The target was gluconokinase from Nocardiopsaceae.

Target sequence: MAGWRASRSRRALALMGVTGTGATGVARLLARALAAAYLEDATDPASADRAARIRRISGWLAEQRAGDVPVVLVCPALGREQRDILRDGDPGLYVVHLSAGREVLARRIRERPETRRAARLLEAQLARLEPLHDDEAGVVIDASASPAELLRRILVMVASPTRVPSVRNPNHPAVS

Starting binder sequence: MEEEREELLRIFRVFGKDFDSEDFEELLESMDEEEIEFLKELAKNDGRTFFIVFILLIRAIRRR

Predicted structure:
Amino acid sequence: MAGWRASRSRRALALMGVTGTGATGVARLLARALAAAYLEDATDPASADRAARIRRISGWLAEQRAGDVPVVLVCPALGREQRDILRDGDPGLYVVHLSAGREVLARRIRERPETRRAARLLEAQLARLEPLHDDEAGVVIDASASPAELLRRILVMVASPTRVPSVRNPNHPAVS
Amino acid sequence: MEEEREELLRIFRVFGKDFDSEDFEELLESMDEEEIEFLKELAKNDGRTFFIVFILLIRAIRRR
């Protein structure tokens, strides 16, 4: 009776979203739902030690995978190279990109204290974030919706018994 | 932070008046300040969606 055990698959999720998308709050509650080990890399994406940090996170992912422990990772601004390094640690890592237009993000930042610092962080993150490629396991979710709606959509997605979808080019099928 | 938890519980009870709130109370007691603040943001935007999200969260926790 495999159908009633639909949520037994180990999940390894990376939430990618610049400041203003709500990624951290969503990720923390998602980790509770999955009994997942939680890690957030909130450090400056421009810092010189970023490559070493990404490799350390990749090692942490491998440890959680070896223990069959679900994972929720937050890394706001990842390029393809960084995502590849993370997937060396966990080849099943699924990336959820919380994406919103610059105008939406700017409006949300103006509602924060210290608007100038938040705006500079946003620019640094946007400069370094690369969209998901069509051969990567992941999904883009419109973060212009409310944070409650984002969390609802992700909770429904992870409860599903179906395969986690990939971002695919329809003319270039993924390797099985 | 106790005041914030009480406000969230009040909102939950408005939408789920026939629903046992014990699981909700236990979950709120386990949450830290950052999590409570995020829940407040969810509830401000749409109390009904907050209620639905929280029910989904409880169900997910019970199924793990």

All structures and outcomes here came from computational prediction rather than measurement, so real binding may differ.

## Candidate 1: Phe24Ala

Phe24Ala, in the binder's second helix, ranked higher than the starting design and became the parent, the design on which further substitutions were made. Neither side chain kept contact with the target. Elsewhere, binder Glu35 traded packing against target Arg28 for Leu29, and binder Ile61 met target Arg32. Removing the bulky ring may have let the helices settle differently.

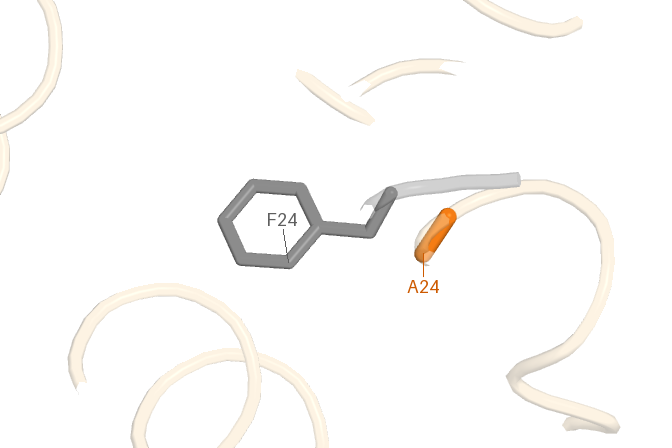
Phe24Ala is shown with the old side chain gray and the new one orange; target residues, otherwise blue, are too distant to appear. Here and below, any dashes link polar atoms that lie close in one sampled model; the description keeps to bonds found in a majority of the models.

## Candidate 2: Phe38Ile, Arg48Glu, Leu57Ile

Together, Phe38Ile, Arg48Glu and Leu57Ile brought a predicted gain and were carried forward. In helix 3, Ile38 kept the ring's contacts with target Gly25, Val26, Leu29 and Pro147 and added Ala148, suggesting that a compact, branched side chain suited this nonpolar patch. In helix 4, position 57 moved from target Leu29 and Leu155 to Arg32 and Ala33, while position 48 had no lasting partner.

The whole binder also shifted. Its Glu34 exchanged a salt bridge with target Arg28 for a hydrogen bond to the backbone of target Gly25, and its Glu41 reached target Ala148. No single substitution could be credited.

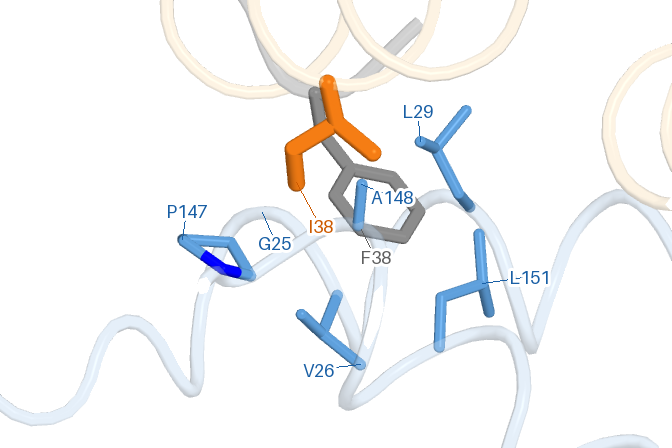
Phe38Ile is shown among target Gly25, Val26, Leu29, Pro147 and Ala148, with the old binder laid onto the new pose.

## Candidate 3: Met31Leu

Met31Leu left the ranking about where it was, and the parent stayed. From the loop between helices 2 and 3, both side chains rested against target Arg32. Arginine has a hydrocarbon stem beneath its charged tip, which either nonpolar residue could plausibly cover.

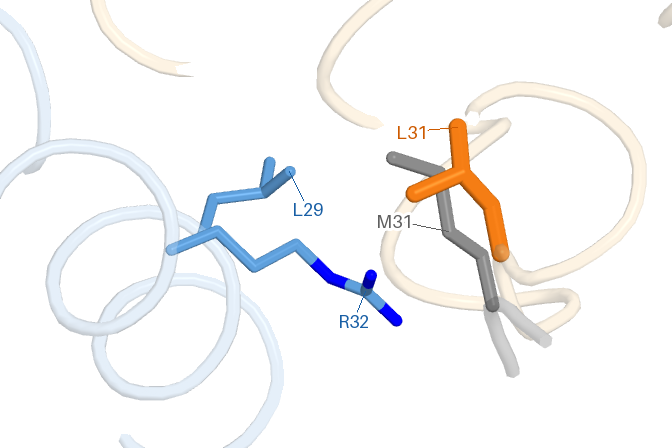
Met31Leu is shown beside target Leu29 and Arg32.

## Candidate 4: Glu48Val

With Glu48Val, the prediction was essentially unchanged, so glutamate remained. This helix 4 position had no steady target contact in either form, which probably explains why removing its charge mattered so little.

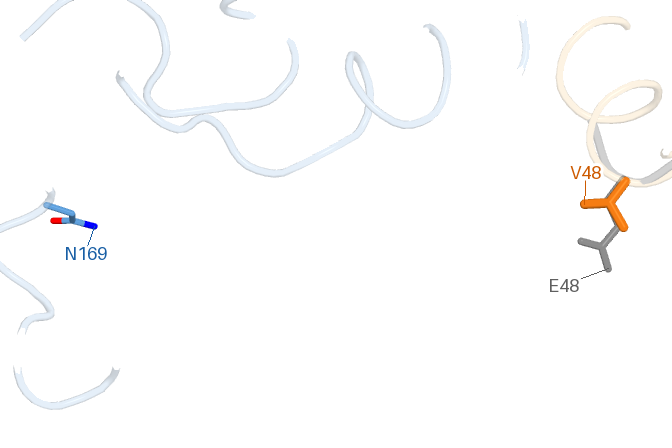
Glu48Val is shown with target Asn169.

## Candidate 5: Leu27Trp, Met31Phe

The pair Leu27Trp and Met31Phe came out behind the parent in the prediction. Position 27, in helix 2, only grazed target Arg32 before and after. Phe31 kept the loop's contact with that arginine and also reached target Leu29. The added contact did not explain the loss, though two large rings so close together may have been hard to accommodate.

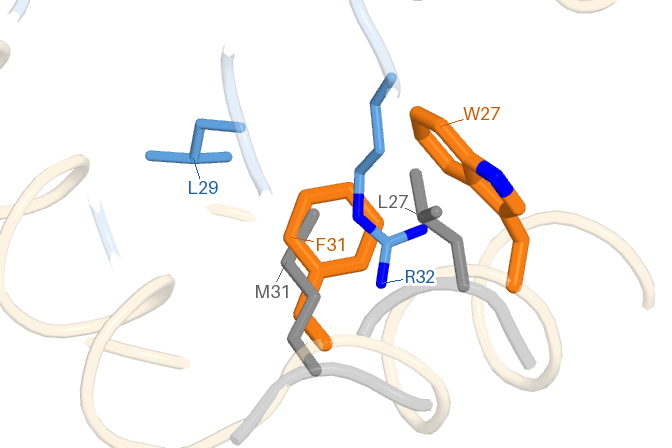
Met31Phe and Leu27Trp are shown near target Leu29 and Arg32.

## Candidate 6: Phe15Tyr, Phe51Arg, Arg59Ala

Combining Phe15Tyr, Phe51Arg and Arg59Ala gave no clear predicted change, and none was kept. Positions 15, in helix 1, and 51, in helix 4, stayed out of steady contact. Ala59 newly brushed target Arg5, and binder Asp32 gained packing against target Arg28, but these additions brought no net benefit.

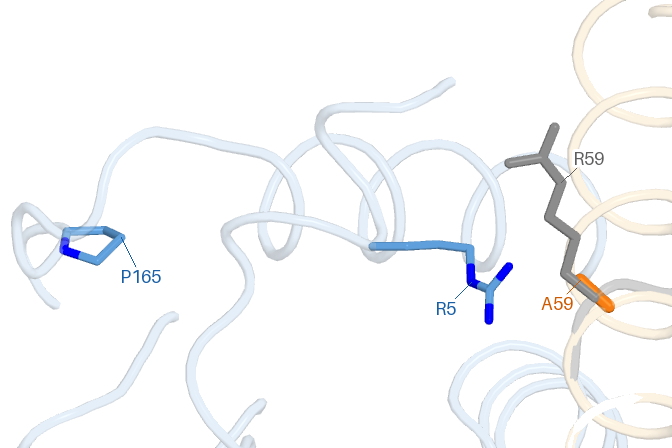
Arg59Ala is shown with target Arg5 and Pro165.

## Candidate 7: Glu4Leu, Phe54Ile

With Glu4Leu and Phe54Ile, the modelled interface improved, and this candidate became the parent. Neither position, in helices 1 and 4 respectively, held a target contact before or after, so the contacts offered no explanation. An effect on the binder's own fold was possible, through either substitution or both.

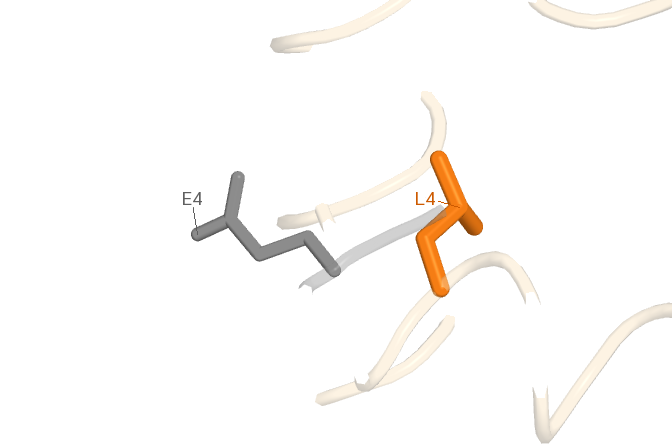
Glu4Leu is shown with the old binder laid onto the new pose and no target residue near enough to draw.

## Candidate 8: Ser30Glu

Ser30Glu ranked about level with the parent and was not adopted. In helix 2, serine had hydrogen-bonded to target Arg32 through both its backbone and its side chain. Glutamate preserved the backbone bond and replaced the other with a salt bridge. Charge pairing need not beat a neutral hydrogen bond, since charged groups give up favorable interactions with water to meet.

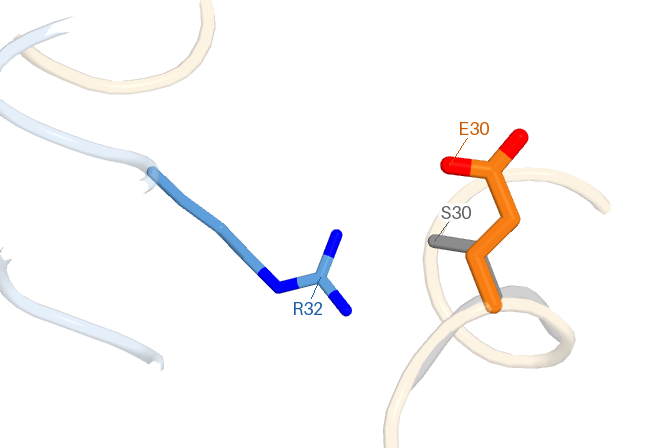
Ser30Glu is shown next to target Arg32.

## Candidate 9: Asn45Glu, Val53Leu

Asn45Glu with Val53Leu produced neither a predicted gain nor a loss, leaving the parent in place. Position 45, in helix 3, had no regular partner on the target. In helix 4, the longer Leu53 lay against target Leu155, whereas valine had met Leu151. One hydrophobic contact seemed to stand in for another.

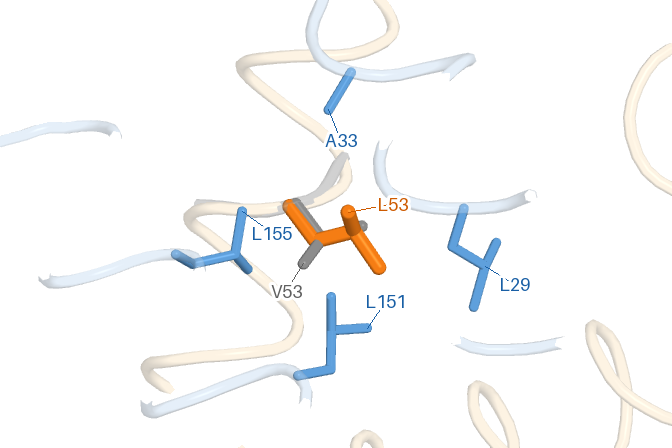
Val53Leu is shown among target Leu29, Ala33, Leu151 and Leu155.

## Candidate 10: Asp32Gln, Glu35Phe, Thr49Asp

Asp32Gln, Glu35Phe and Thr49Asp together ranked far lower. In the parent, loop residue Asp32 formed a salt bridge with target Arg28, Glu35 in helix 3 formed another with target Arg32, and Thr49 in helix 4 leaned on target Arg152. The candidate could not be placed reliably, so its contacts were unknown. Removing both acids facing Arg28 and Arg32 was a plausible cause, although Thr49Asp could have contributed.

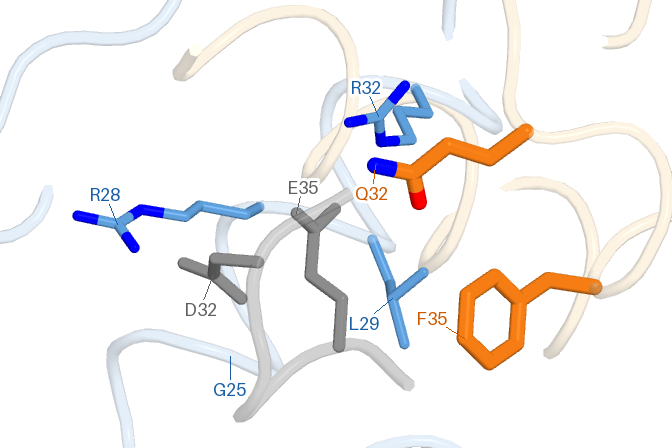
Glu35Phe and Asp32Gln are laid onto the parent's pose beside target Gly25, Arg28, Leu29 and Arg32.

## Candidate 11: Ile57Ser

Ile57Ser weakened the modelled interaction. Isoleucine had sat against target Arg32 and Ala33, which the small, polar serine only skimmed. This lone substitution suggested that helix 4 needed nonpolar bulk here to cover the alanine and the arginine's stem.

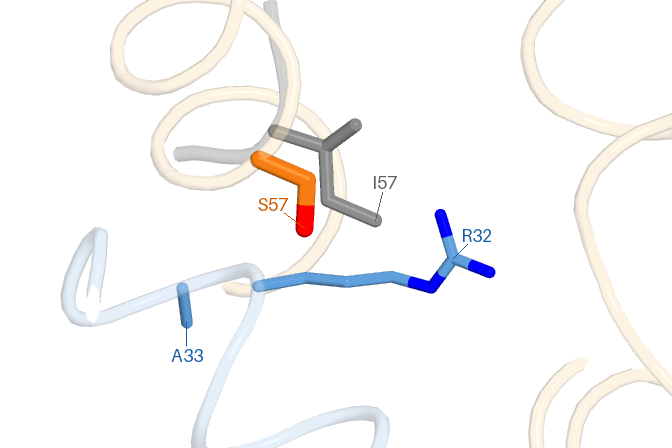
Ile57Ser is shown with target Arg32 and Ala33.

## Candidate 12: Leu56Trp

Leu56Trp came out roughly even in the prediction and was not retained. Leucine, in helix 4, had touched target Ala33, while tryptophan also spread over target Leu34, Leu155, Val158 and Ala159. There appeared to be room for a large ring, but covering more hydrophobic surface did not by itself raise the ranking.

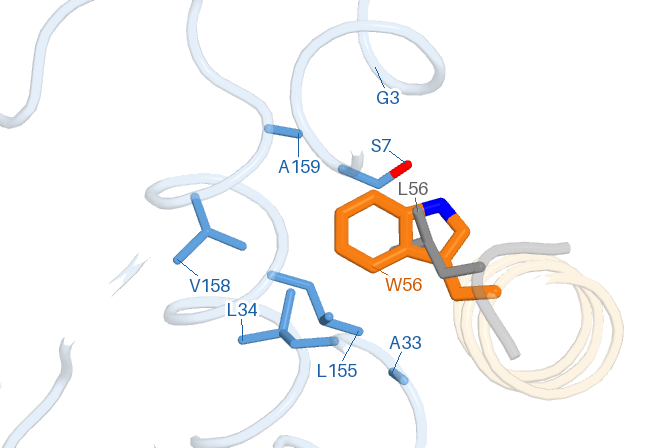
Leu56Trp is shown with target residues including Ala33, Leu34, Leu155, Val158 and Ala159.

## Candidate 13: Leu28Val, Ser30Glu

Pairing Leu28Val with Ser30Glu in helix 2 led to a predicted loss. Glu30 again formed a salt bridge with target Arg32, but this time the backbone hydrogen bond disappeared. Binder Leu27 settled against that arginine, and binder Val53 lost target Leu151.

Ser30Glu alone had been neutral on this parent, which implicated Leu28Val, by itself or in combination. Position 28 had no steady target contact, but valine favors helices less than leucine does and may have disturbed the local backbone.

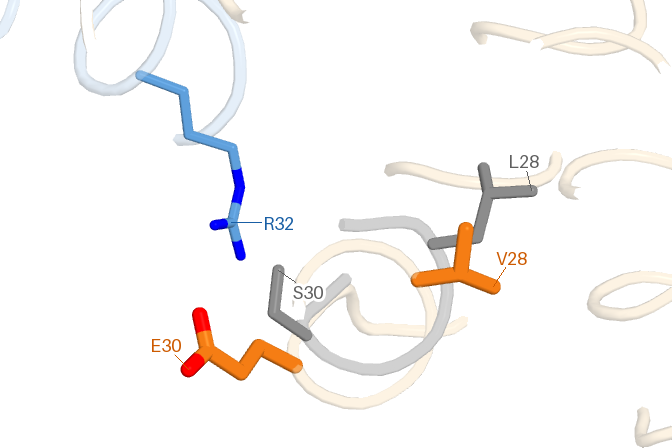
Ser30Glu and Leu28Val are shown with target Arg32.

## Candidate 14: Glu34Leu, Glu35Thr

When Glu34Leu and Glu35Thr were introduced in helix 3, the modelled interface deteriorated. Leu34 lay against target Thr24 and Gly25 but could not make glutamate's hydrogen bond. Thr35 retained target Leu29 while losing the Arg28 contact and the Arg32 salt bridge. Binder Val53 also moved from target Leu151 to Leu29. The lost polar interactions probably outweighed the new packing, though each substitution's share was unresolved.

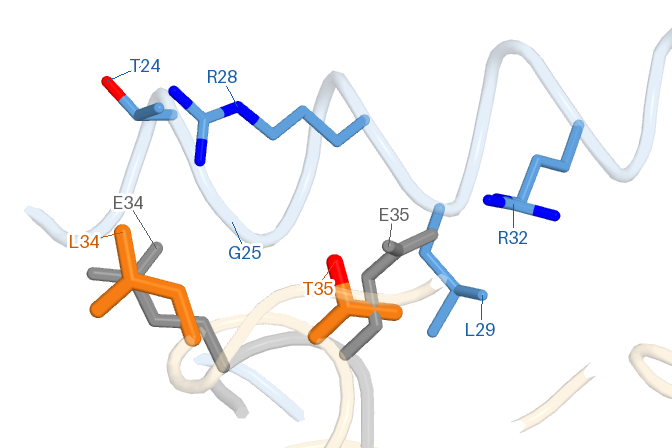
Glu35Thr and Glu34Leu are shown near target Thr24, Gly25, Arg28, Leu29 and Arg32.

## Candidate 15: Glu35Leu, Ile55Glu

Glu35Leu plus Ile55Glu fell far behind in the prediction. Leu35 touched target Gly25, Arg28 and Leu29 but had no charge to pair with Arg32. Position 55, in helix 4, previously without a partner, formed a salt bridge with target Arg5, and binder Glu34 formed one with target Arg28.

Meanwhile, binder Met31, Ile38 and Val53 lost target Arg32, Val26 and Leu151, respectively. The new charge pairs apparently did not compensate for disruption of the main site, and either substitution could have driven the loss.

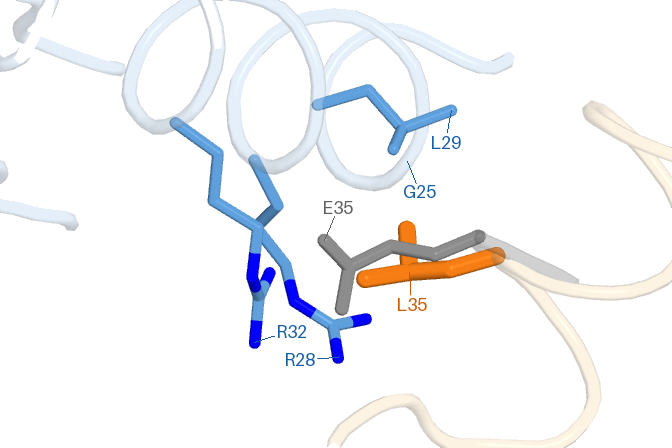
Glu35Leu is shown among target Gly25, Arg28, Leu29 and Arg32.

## Candidate 16: Glu35Ala

On its own, Glu35Ala ranked lower than the parent. Alanine still met target Leu29 but gave up both the packing against Arg28 and the salt bridge with Arg32. This isolated the value of binder Glu35, whose length and negative charge seemed to let it lie along the target helix and pair with an arginine at once.

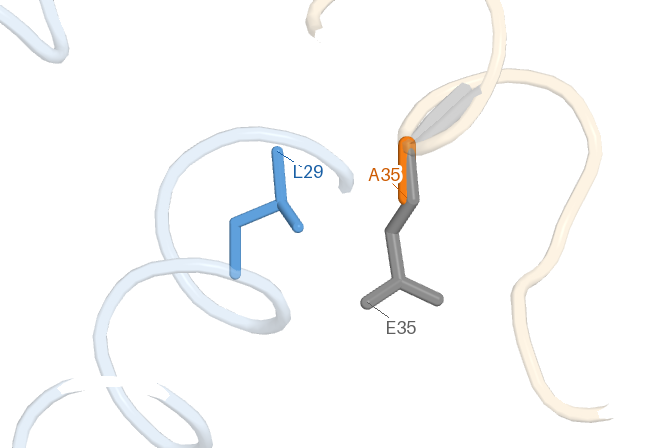
Glu35Ala is shown beside target Leu29, with the old binder laid onto the new pose.

## Candidate 17: Leu27Tyr, Leu39Arg, Ala60Lys

The combination of Leu27Tyr, Leu39Arg and Ala60Lys caused a large predicted loss, with no dependable pose from which to read contacts. In the parent, Leu27 had grazed target Arg32, Leu39 in helix 3 had touched target Leu29, and Ala60 in helix 4 had met target Ala35. Long, positive side chains may have suited these nonpolar contacts poorly, especially near the target's arginines, but the three effects could not be separated.

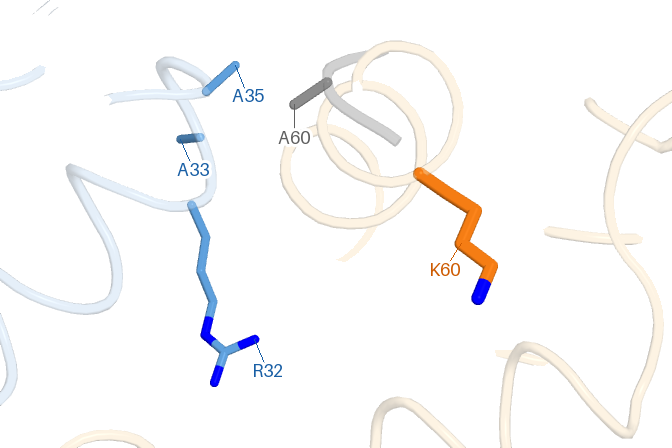
Ala60Lys is laid onto the parent's pose near target Arg32, Ala33 and Ala35.

## Candidate 18: Glu35Gly, Ile38Leu, Thr49Leu

With Glu35Gly, Ile38Leu and Thr49Leu, the modelled interaction got weaker. Gly35 lost glutamate's contacts and merely brushed target Gly25, while Leu38 kept all of isoleucine's partners except that glycine. Leu49 stayed against target Arg152, which gained a salt bridge with binder Asp46, and binder Glu41 lost target Ala148. Given the alanine result, removing Glu35 was a likely contributor, leaving the two leucines hard to judge.

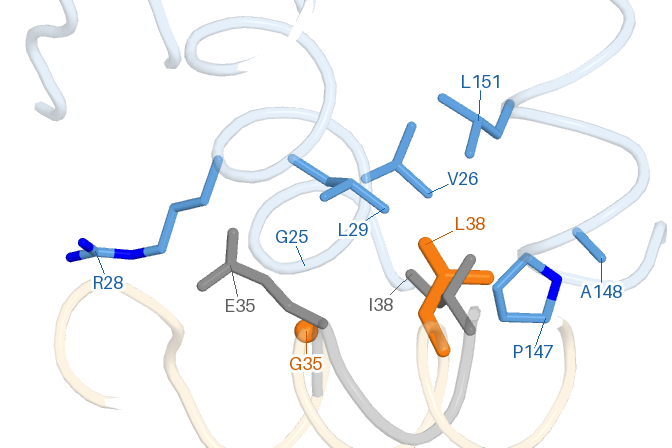
Ile38Leu and Glu35Gly are shown with target residues including Gly25, Val26, Arg28, Leu29, Pro147 and Ala148.

## Candidate 19: Glu34Ser, Thr49Trp

Glu34Ser and Thr49Trp ranked about the same as the parent, which was retained. Ser34 lost the hydrogen bond to the backbone of target Gly25, keeping only glancing contact there and at Thr24. Trp49 extended from target Arg152 to Leu155 and Val156. Binder Leu56 also gained target Leu155, while binder Val53 lost Leu151. The substitutions may each have been neutral, or their effects may have cancelled.

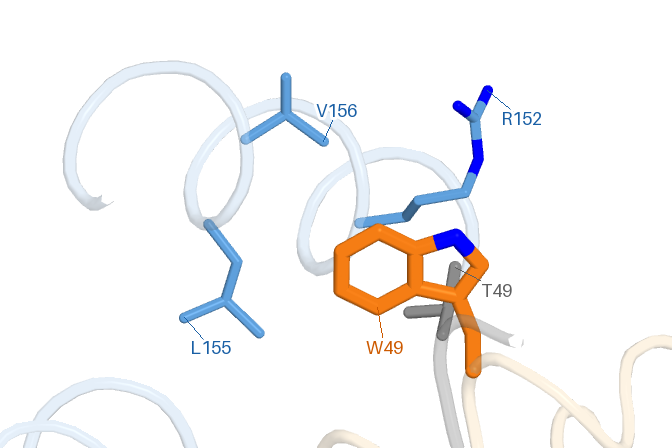
Thr49Trp is shown with target Arg152, Leu155 and Val156.

## The resulting design and the target's preferences

Candidate 7 was the best overall and ranked far higher than the starting design. It carried Glu4Leu, Phe24Ala, Phe38Ile, Arg48Glu, Phe54Ile and Leu57Ile, and its interface was predicted with confidence.

Final binder sequence: MEELREELLRIFRVFGKDFDSEDAEELLESMDEEEIEILKELAKNDGETFFIVIILIIRAIRRR

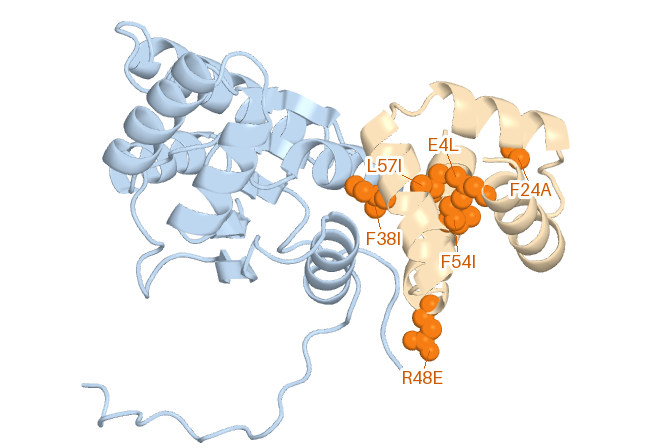
The final complex is shown with the target pale blue, the binder pale orange and the substituted side chains as orange spheres.

The predictions favored acidic and polar groups facing target Arg28 and Arg32. Binder Glu35 had the clearest support, since every candidate that replaced it fell behind. Beside it, binder Asp32 supplied another salt bridge, position 30 accepted serine or glutamate as a single change with its backbone hydrogen bond intact, and position 31 accepted methionine or leucine.

They also favored aliphatic side chains over the neighboring nonpolar surface. Binder Ile38 spanned target Gly25, Val26, Leu29, Pro147 and Ala148, and binder Ile57 covered target Arg32 and Ala33, with binder Leu39, Leu42, Val53, Leu56 and Ala60 extending the packing. Tryptophan was tolerated at binder position 56, and at 49 alongside Glu34Ser, without a predicted gain. Substitutions outside the interface, such as Phe24Ala, could help too.

The predictions argued against removing Glu35 or making position 57 small and polar. More tentatively, because these changes came in combinations, they disfavored positive charges at binder positions 39 and 60, paired aromatic rings at 27 and 31, and valine at 28.